The starting design was a 90-residue minibinder of four helices, set against a transposase IS200-like domain-containing protein. Its first and third helices lay along a largely hydrophobic helical stretch of the target, and the end of the third reached across to the neighboring strands.

The target sequence was: MANTYTQIYLQVIFAVKGRDNLISSTWKEELYKYITGIVTNKNQKLIAINGMPNHVHLLVGLKPDIALSDLIRDVKANSSKCINDKQWVMGKFEWQPGFGGFSYSHSQLDIIIKYIRNQEKHHKTKSFREEYLEFMKRYAIDYKTEYLFEEV

The starting binder sequence was: MSEEDKEIKQKLKEILEIMRKNGAKNERQEKLLNLLESVYEDSEGESGDALLSKFYYIVVGYITGSEELGLKFLNEKHKKVLREVFKIKN

From helix 1, the binder's Ile15 and Met19 covered the target between Met136 and Tyr143. From helix 3, Leu52, Tyr56, Val59 and Ile63 formed a ridge running from the target's Tyr132 past Phe135 to Phe102. At the margins, the binder's Glu4 and Asp49 paired with target Arg129, and its Arg28 with target Glu150.

All structures were modeled, and the effects on binding are predictions that no experiment has tested. Each step made one mutation in the current lead, the best binder so far, and only mutations that improved the ranking were kept.

Met19→Gln, in helix 1, ranked far worse than the starting design. Methionine had rested against the target's Tyr139, Ala140 and Tyr143, with a backbone hydrogen bond to Tyr143. The variant docked differently, its glutamine lying against target Leu148 and Phe149 and hydrogen bonding to the latter's backbone. A polar amide was probably a poor substitute for a flexible thioether on the original aromatic patch.

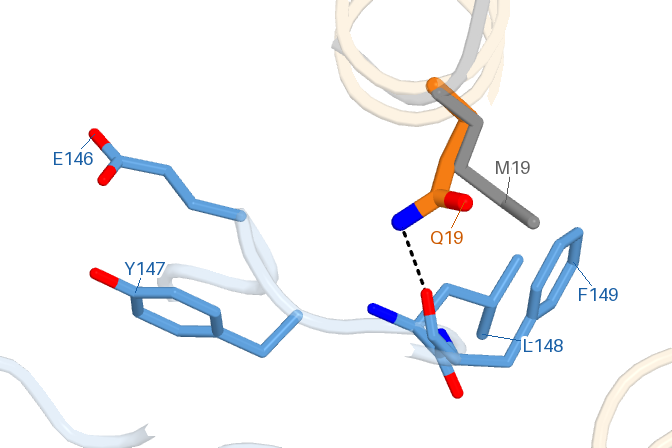
Met19→Gln near target Leu148 and Phe149, with the lead overlaid on the variant's pose, the old side chain gray, the new one orange and target residues blue. The close-ups each come from a single predicted structure, whose polar contacts are dashed; a bond that most other predictions lack is treated as absent in the text.

Leu52→Gln, in helix 3, also ranked far worse. Leucine had nestled among the target's Arg129, Tyr132 and Leu133, whereas the glutamine variant could not be placed reliably. The two side chains are of similar bulk, which suggested that this site needed a nonpolar surface.

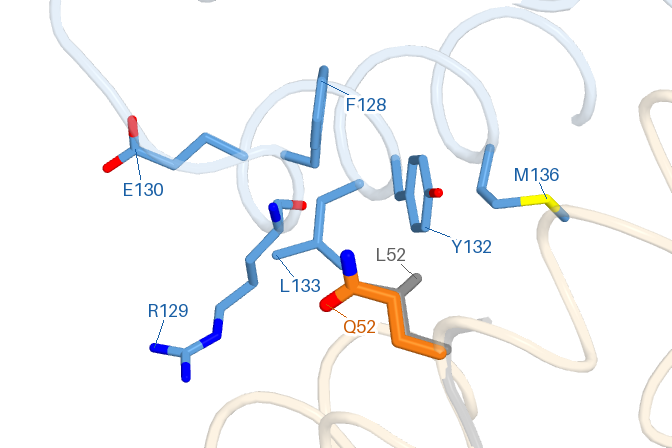
Leu52→Gln overlaid on the lead's pose, beside target Arg129, Tyr132 and Leu133.

In the loop after helix 3, Ser66→Asp ranked worse. Aspartate kept serine's contact with target Gln96 and added a salt bridge to target Arg19, while the binder's Asn22 and Thr64 gained hydrogen bonds. However, binder Tyr56 lost both its hydrogen bond and its packing with target His55, and binder Glu68 no longer rested on target Gly18. Those losses may have outweighed a new ion pair at the rim.

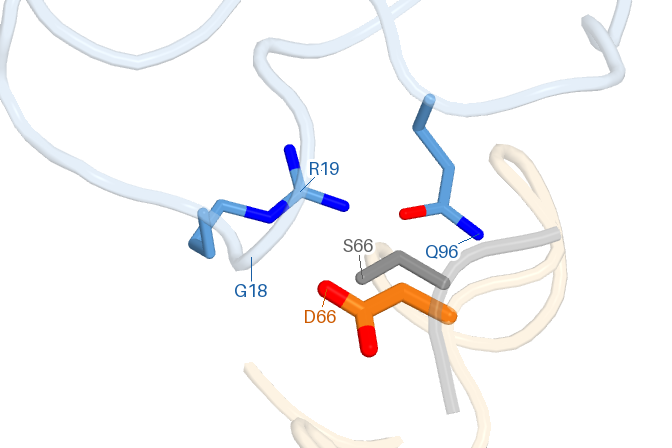
Ser66→Asp with target Gly18, Arg19 and Gln96.

Ile63→Phe, at the end of helix 3, gave a much worse ranking. Isoleucine had fitted among the target's Ile13, Phe102, Phe135, Tyr139 and Leu148 while forming a main-chain hydrogen bond with Gly100. Phenylalanine still reached Ile13, Phe102 and Tyr139 and lay against Gly100 and Gly101, but it lost that bond and the contacts with Phe135 and Leu148. The larger, flat ring apparently could not occupy the pocket with the two backbones still paired.

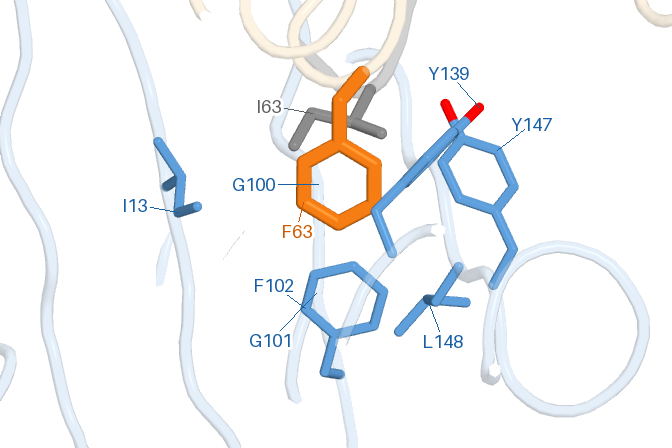
Ile63→Phe among target Ile13, Gly100, Gly101, Phe102 and Tyr139.

With Tyr56→Glu, midway along helix 3, the design ranked far worse. Tyrosine had done two jobs, packing against the target's His55, Tyr132 and Phe135 and hydrogen bonding to Asn54 and His55. The variant yielded no dependable model of the complex. Glutamate lacks the ring, and its charge would presumably be costly to bury among aromatic neighbors.

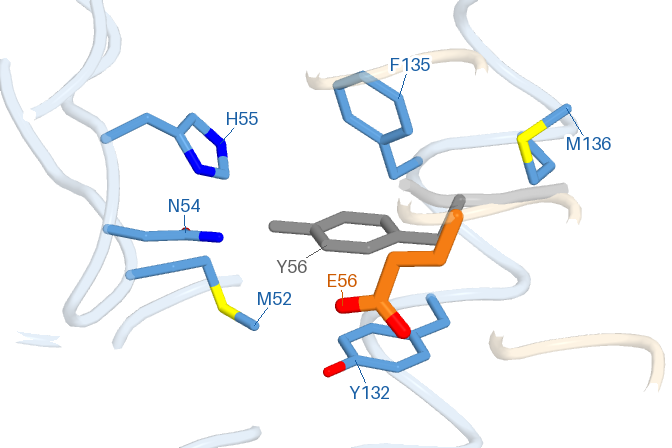
Tyr56→Glu overlaid on the lead's pose, with target Asn54, His55, Tyr132 and Phe135.

The next step, Leu52→Ser, ranked far worse than the current lead. Where leucine had bridged target Arg129, Tyr132 and Leu133, serine left the binder's placement uncertain. Being both small and polar, it would be expected to cover little of that patch. Together with the glutamine result, this pointed to a need for hydrophobic bulk at position 52.

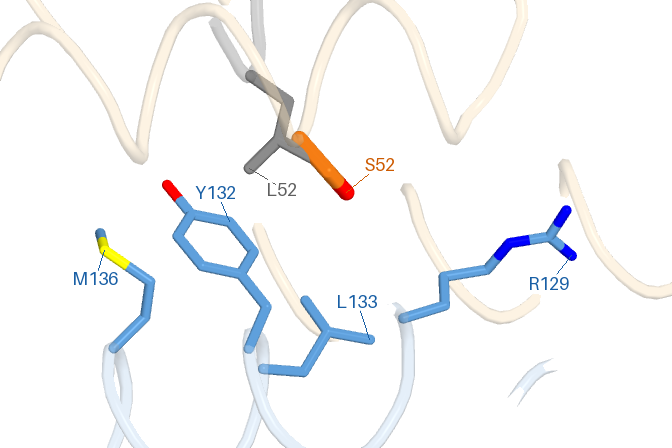
Leu52→Ser with target Arg129, Tyr132, Leu133 and Met136.

Tyr56→Arg likewise ranked much worse. No trustworthy arrangement emerged to replace tyrosine's fit against target His55, Tyr132 and Phe135. Arginine can stack on rings and donate hydrogen bonds, but it is long, flexible and strongly hydrated. The site seemed to suit neither sign of charge.

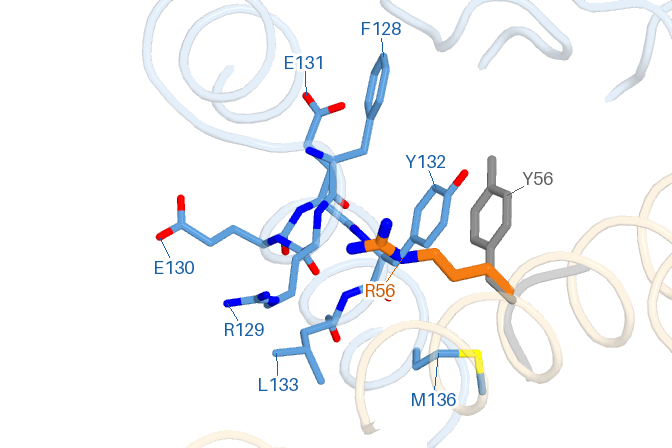
Tyr56→Arg overlaid on the lead's pose, near target Phe128, Arg129, Tyr132 and Met136.

Gly45→Glu, in the loop before helix 3, ranked better, and the variant became the current lead. Neither residue made lasting contact with the target, although binder Tyr57 gained a hydrogen bond to target Asn54. Replacing glycine restricts a backbone and might have steadied the adjoining helix, but the contacts at position 45 offered no explanation.

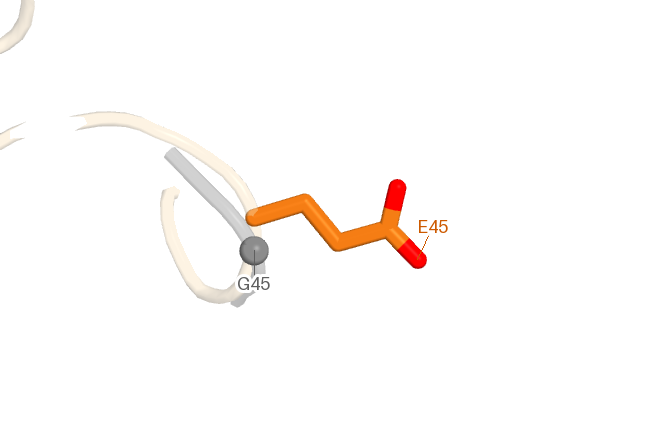
Gly45→Glu, with no target residue near enough to be drawn.

Made in this new lead, Ile15→Ala ranked far worse. Isoleucine had projected from helix 1 onto the target's Met136 and Lys137. With alanine the binder shifted to another orientation, in which the methyl group only grazed target Tyr143 and Thr145. The branched side chain had probably helped hold helix 1 in register with the target helix.

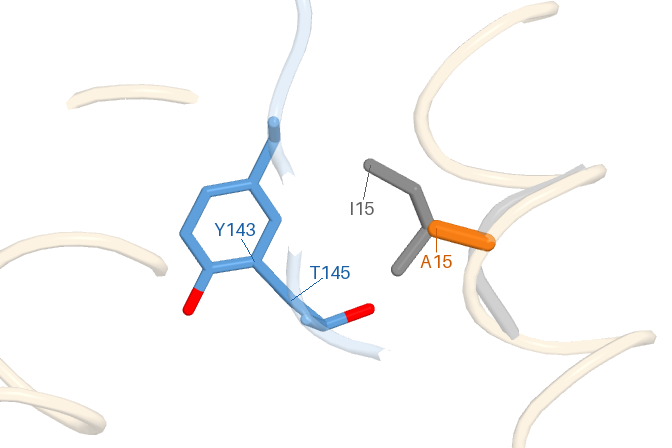
Ile15→Ala near target Tyr143 and Thr145, with the lead overlaid on the variant's pose.

Arg28→Met, in helix 2, left the ranking about the same and was not kept. Arginine's salt bridge to target Glu150 gave way to a glancing contact between methionine and target Leu148. The ion pair apparently contributed little on balance, as is common at the edge of an interface, where water competes for both charges.

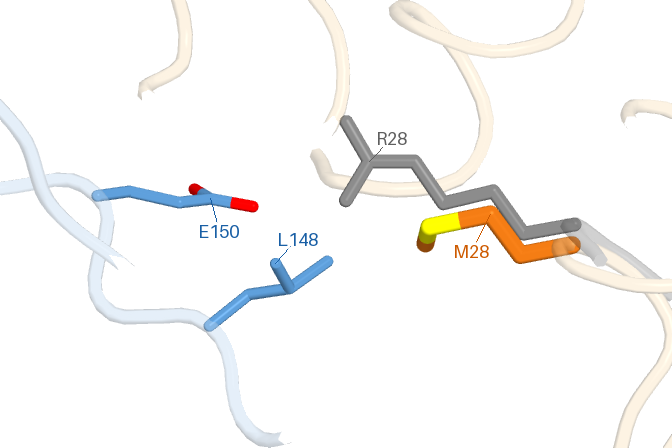
Arg28→Met with target Leu148 and Glu150.

Ser66→Asn ranked about level with the current lead, so serine stayed. The loop residue still touched target Gln96, and asparagine added hydrogen bonds to the target backbone at Val16 and Gly18. Meanwhile binder Glu68 lost its own bond to Gly18, and binder Tyr57 exchanged its bond to target Asn54 for packing against His55. Gains and losses seemed to cancel, the neutral amide perhaps being easier to accommodate here than aspartate's charge.

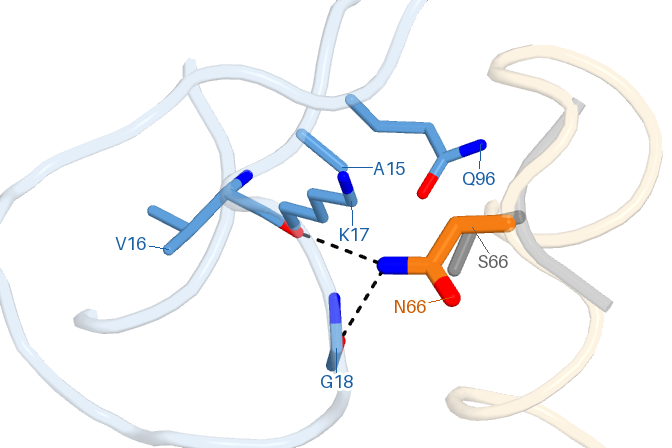
Ser66→Asn with target Val16, Gly18 and Gln96.

A better ranking came with Ile18→Lys in helix 1, which joined Glu45 in the current lead. Isoleucine had by then only brushed target Ala140. Lysine made similarly light contact with Ala140 and Ile141, and binder Glu68 lost its hydrogen bond to the backbone of target Gly18. These contacts did not account for the improvement, though a charged residue may be better suited to a position that the target scarcely covers.

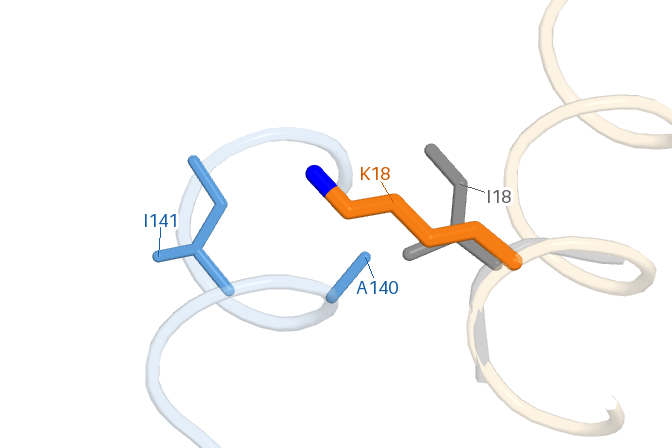
Ile18→Lys beside target Ala140 and Ile141.

Phe55→Leu, in helix 3, ranked better as well and was carried forward. Phenylalanine had pressed against target Met136, which the smaller leucine hardly reached, so added contact was not the cause. Leucine favors helices and may have let the surrounding side chains settle more easily, although the contacts did not establish this.

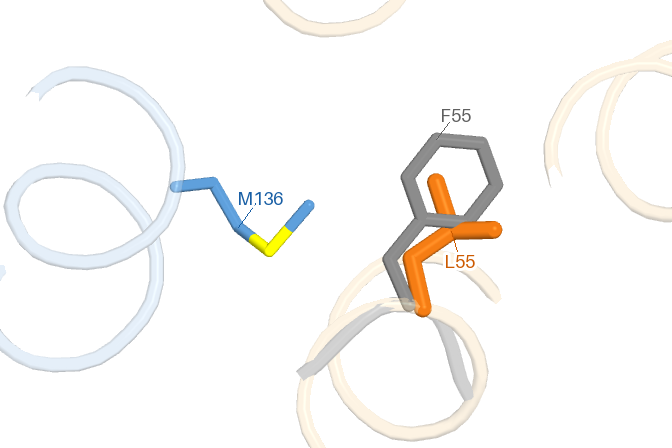
Phe55→Leu next to target Met136.

Against that lead, Tyr56→His ranked far worse. Tyrosine had retained its hydrogen bond to target His55 and its packing with His55, Tyr132 and Phe135, but the histidine variant had no well-defined position on the target. Histidine is aromatic and can form hydrogen bonds, yet its smaller, more polar ring probably lacked the necessary reach and surface.

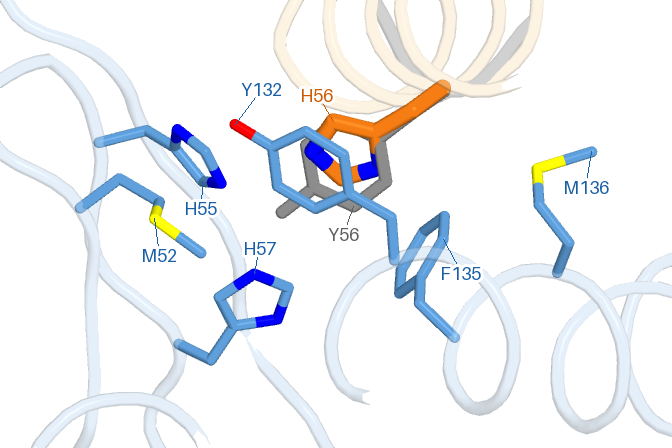
Tyr56→His overlaid on the lead's pose, with target His55, Tyr132 and Phe135.

Tyr56→Trp, too, ranked much worse. Tryptophan preserved the packing with target His55, Tyr132 and Phe135 but made no hydrogen bond to His55. Although binder Ile63 gained contact with target Phe135, binder Tyr57 lost its packing against target Tyr132, and binder Lys25 and Tyr62 lost theirs against target Glu146. Taken together, the replacements at position 56 suggested that the site depended on both the size of tyrosine's neutral ring and the placement of its hydroxyl.

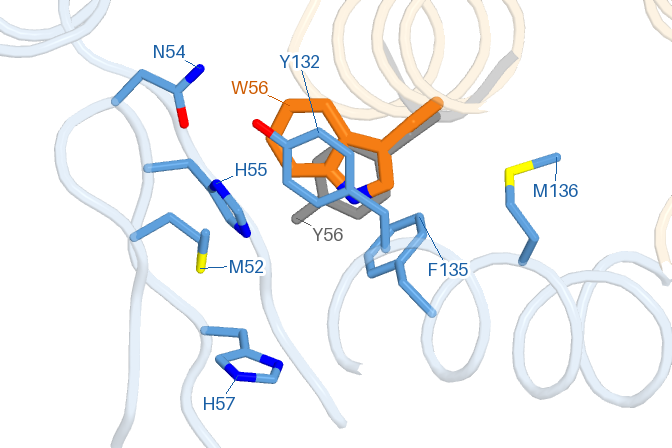
Tyr56→Trp among target Asn54, His55, Tyr132 and Phe135.

In helix 4, Leu69→Ala ranked far worse. Leucine lay against target Asn54 in the current lead, whereas alanine met target Arg19. Binder Val60 lost contact with target His55, and binder Glu68 with target Gly18, while the binder's Leu32 and Ile63 picked up target Tyr139 and Phe135, respectively. Leucine's bulk may have braced this end of the interface, but such mixed changes did not fully explain so large a drop.

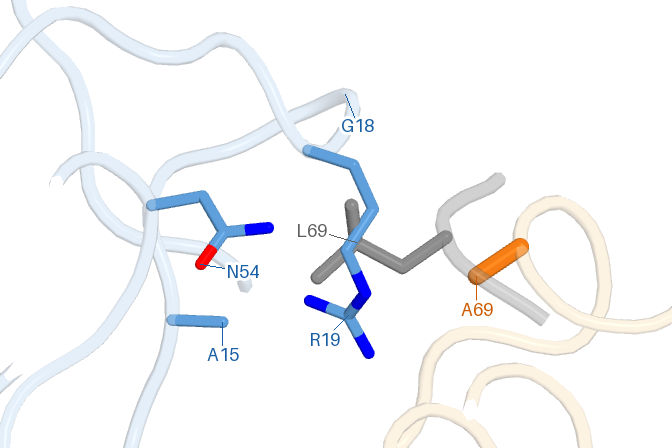
Leu69→Ala with target Gly18, Arg19 and Asn54.

Asp49→Glu, near the start of helix 3, made no appreciable difference to the ranking and was not adopted. Both acids formed the salt bridge with target Arg129, although in the variant binder Lys25 lost its packing against target Glu146. The flexible arginine could presumably meet a carboxylate at either length.

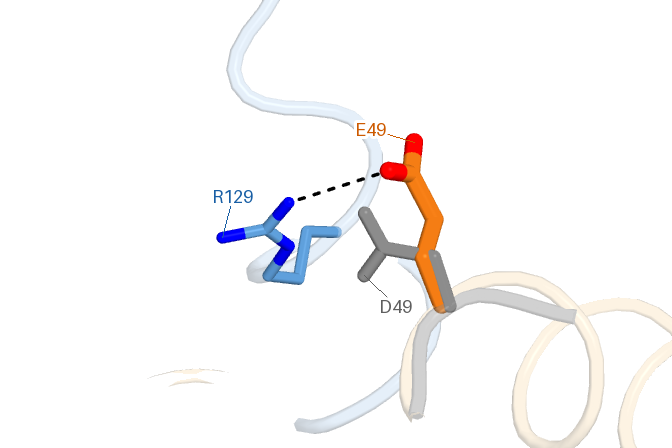
Asp49→Glu opposite target Arg129.

The best design overall carried Gly45→Glu, Ile18→Lys and Phe55→Leu. It ranked far better than the starting design, and its interface was predicted with confidence.

Its sequence was: MSEEDKEIKQKLKEILEKMRKNGAKNERQEKLLNLLESVYEDSEEESGDALLSKLYYIVVGYITGSEELGLKFLNEKHKKVLREVFKIKN

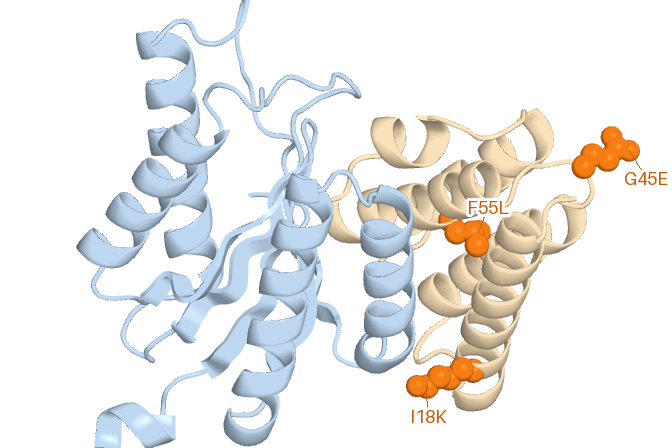
The final complex, with the target pale blue, the binder pale orange and the side chains of Glu45, Lys18 and Leu55 as orange spheres.

For this target, the predictions favored a binder that covered the helical surface from Tyr132 to Tyr143 and the adjacent strands with closely fitted, mostly nonpolar side chains. On the binder's helix 3, that meant leucine at 52, tyrosine at 56 to combine aromatic packing with a hydrogen bond to target His55, and isoleucine at 63 with its backbone paired to target Gly100. The binder's Ile15, Met19 and Leu69 supplied hydrophobic bulk on either side. The changes to avoid were polar residues at 19 or 52, truncation at 15 or 69, a phenyl ring at 63, and a charge or a different ring at 56.

The rim was more permissive in the models. Either acid at binder position 49 served target Arg129, the salt bridge from position 28 was dispensable, and position 66 did better with a small neutral polar residue than with aspartate. The predicted gains came from glutamate at 45, lysine at 18 and leucine at 55, all of which touched the target lightly or not at all and left the central side chains in place.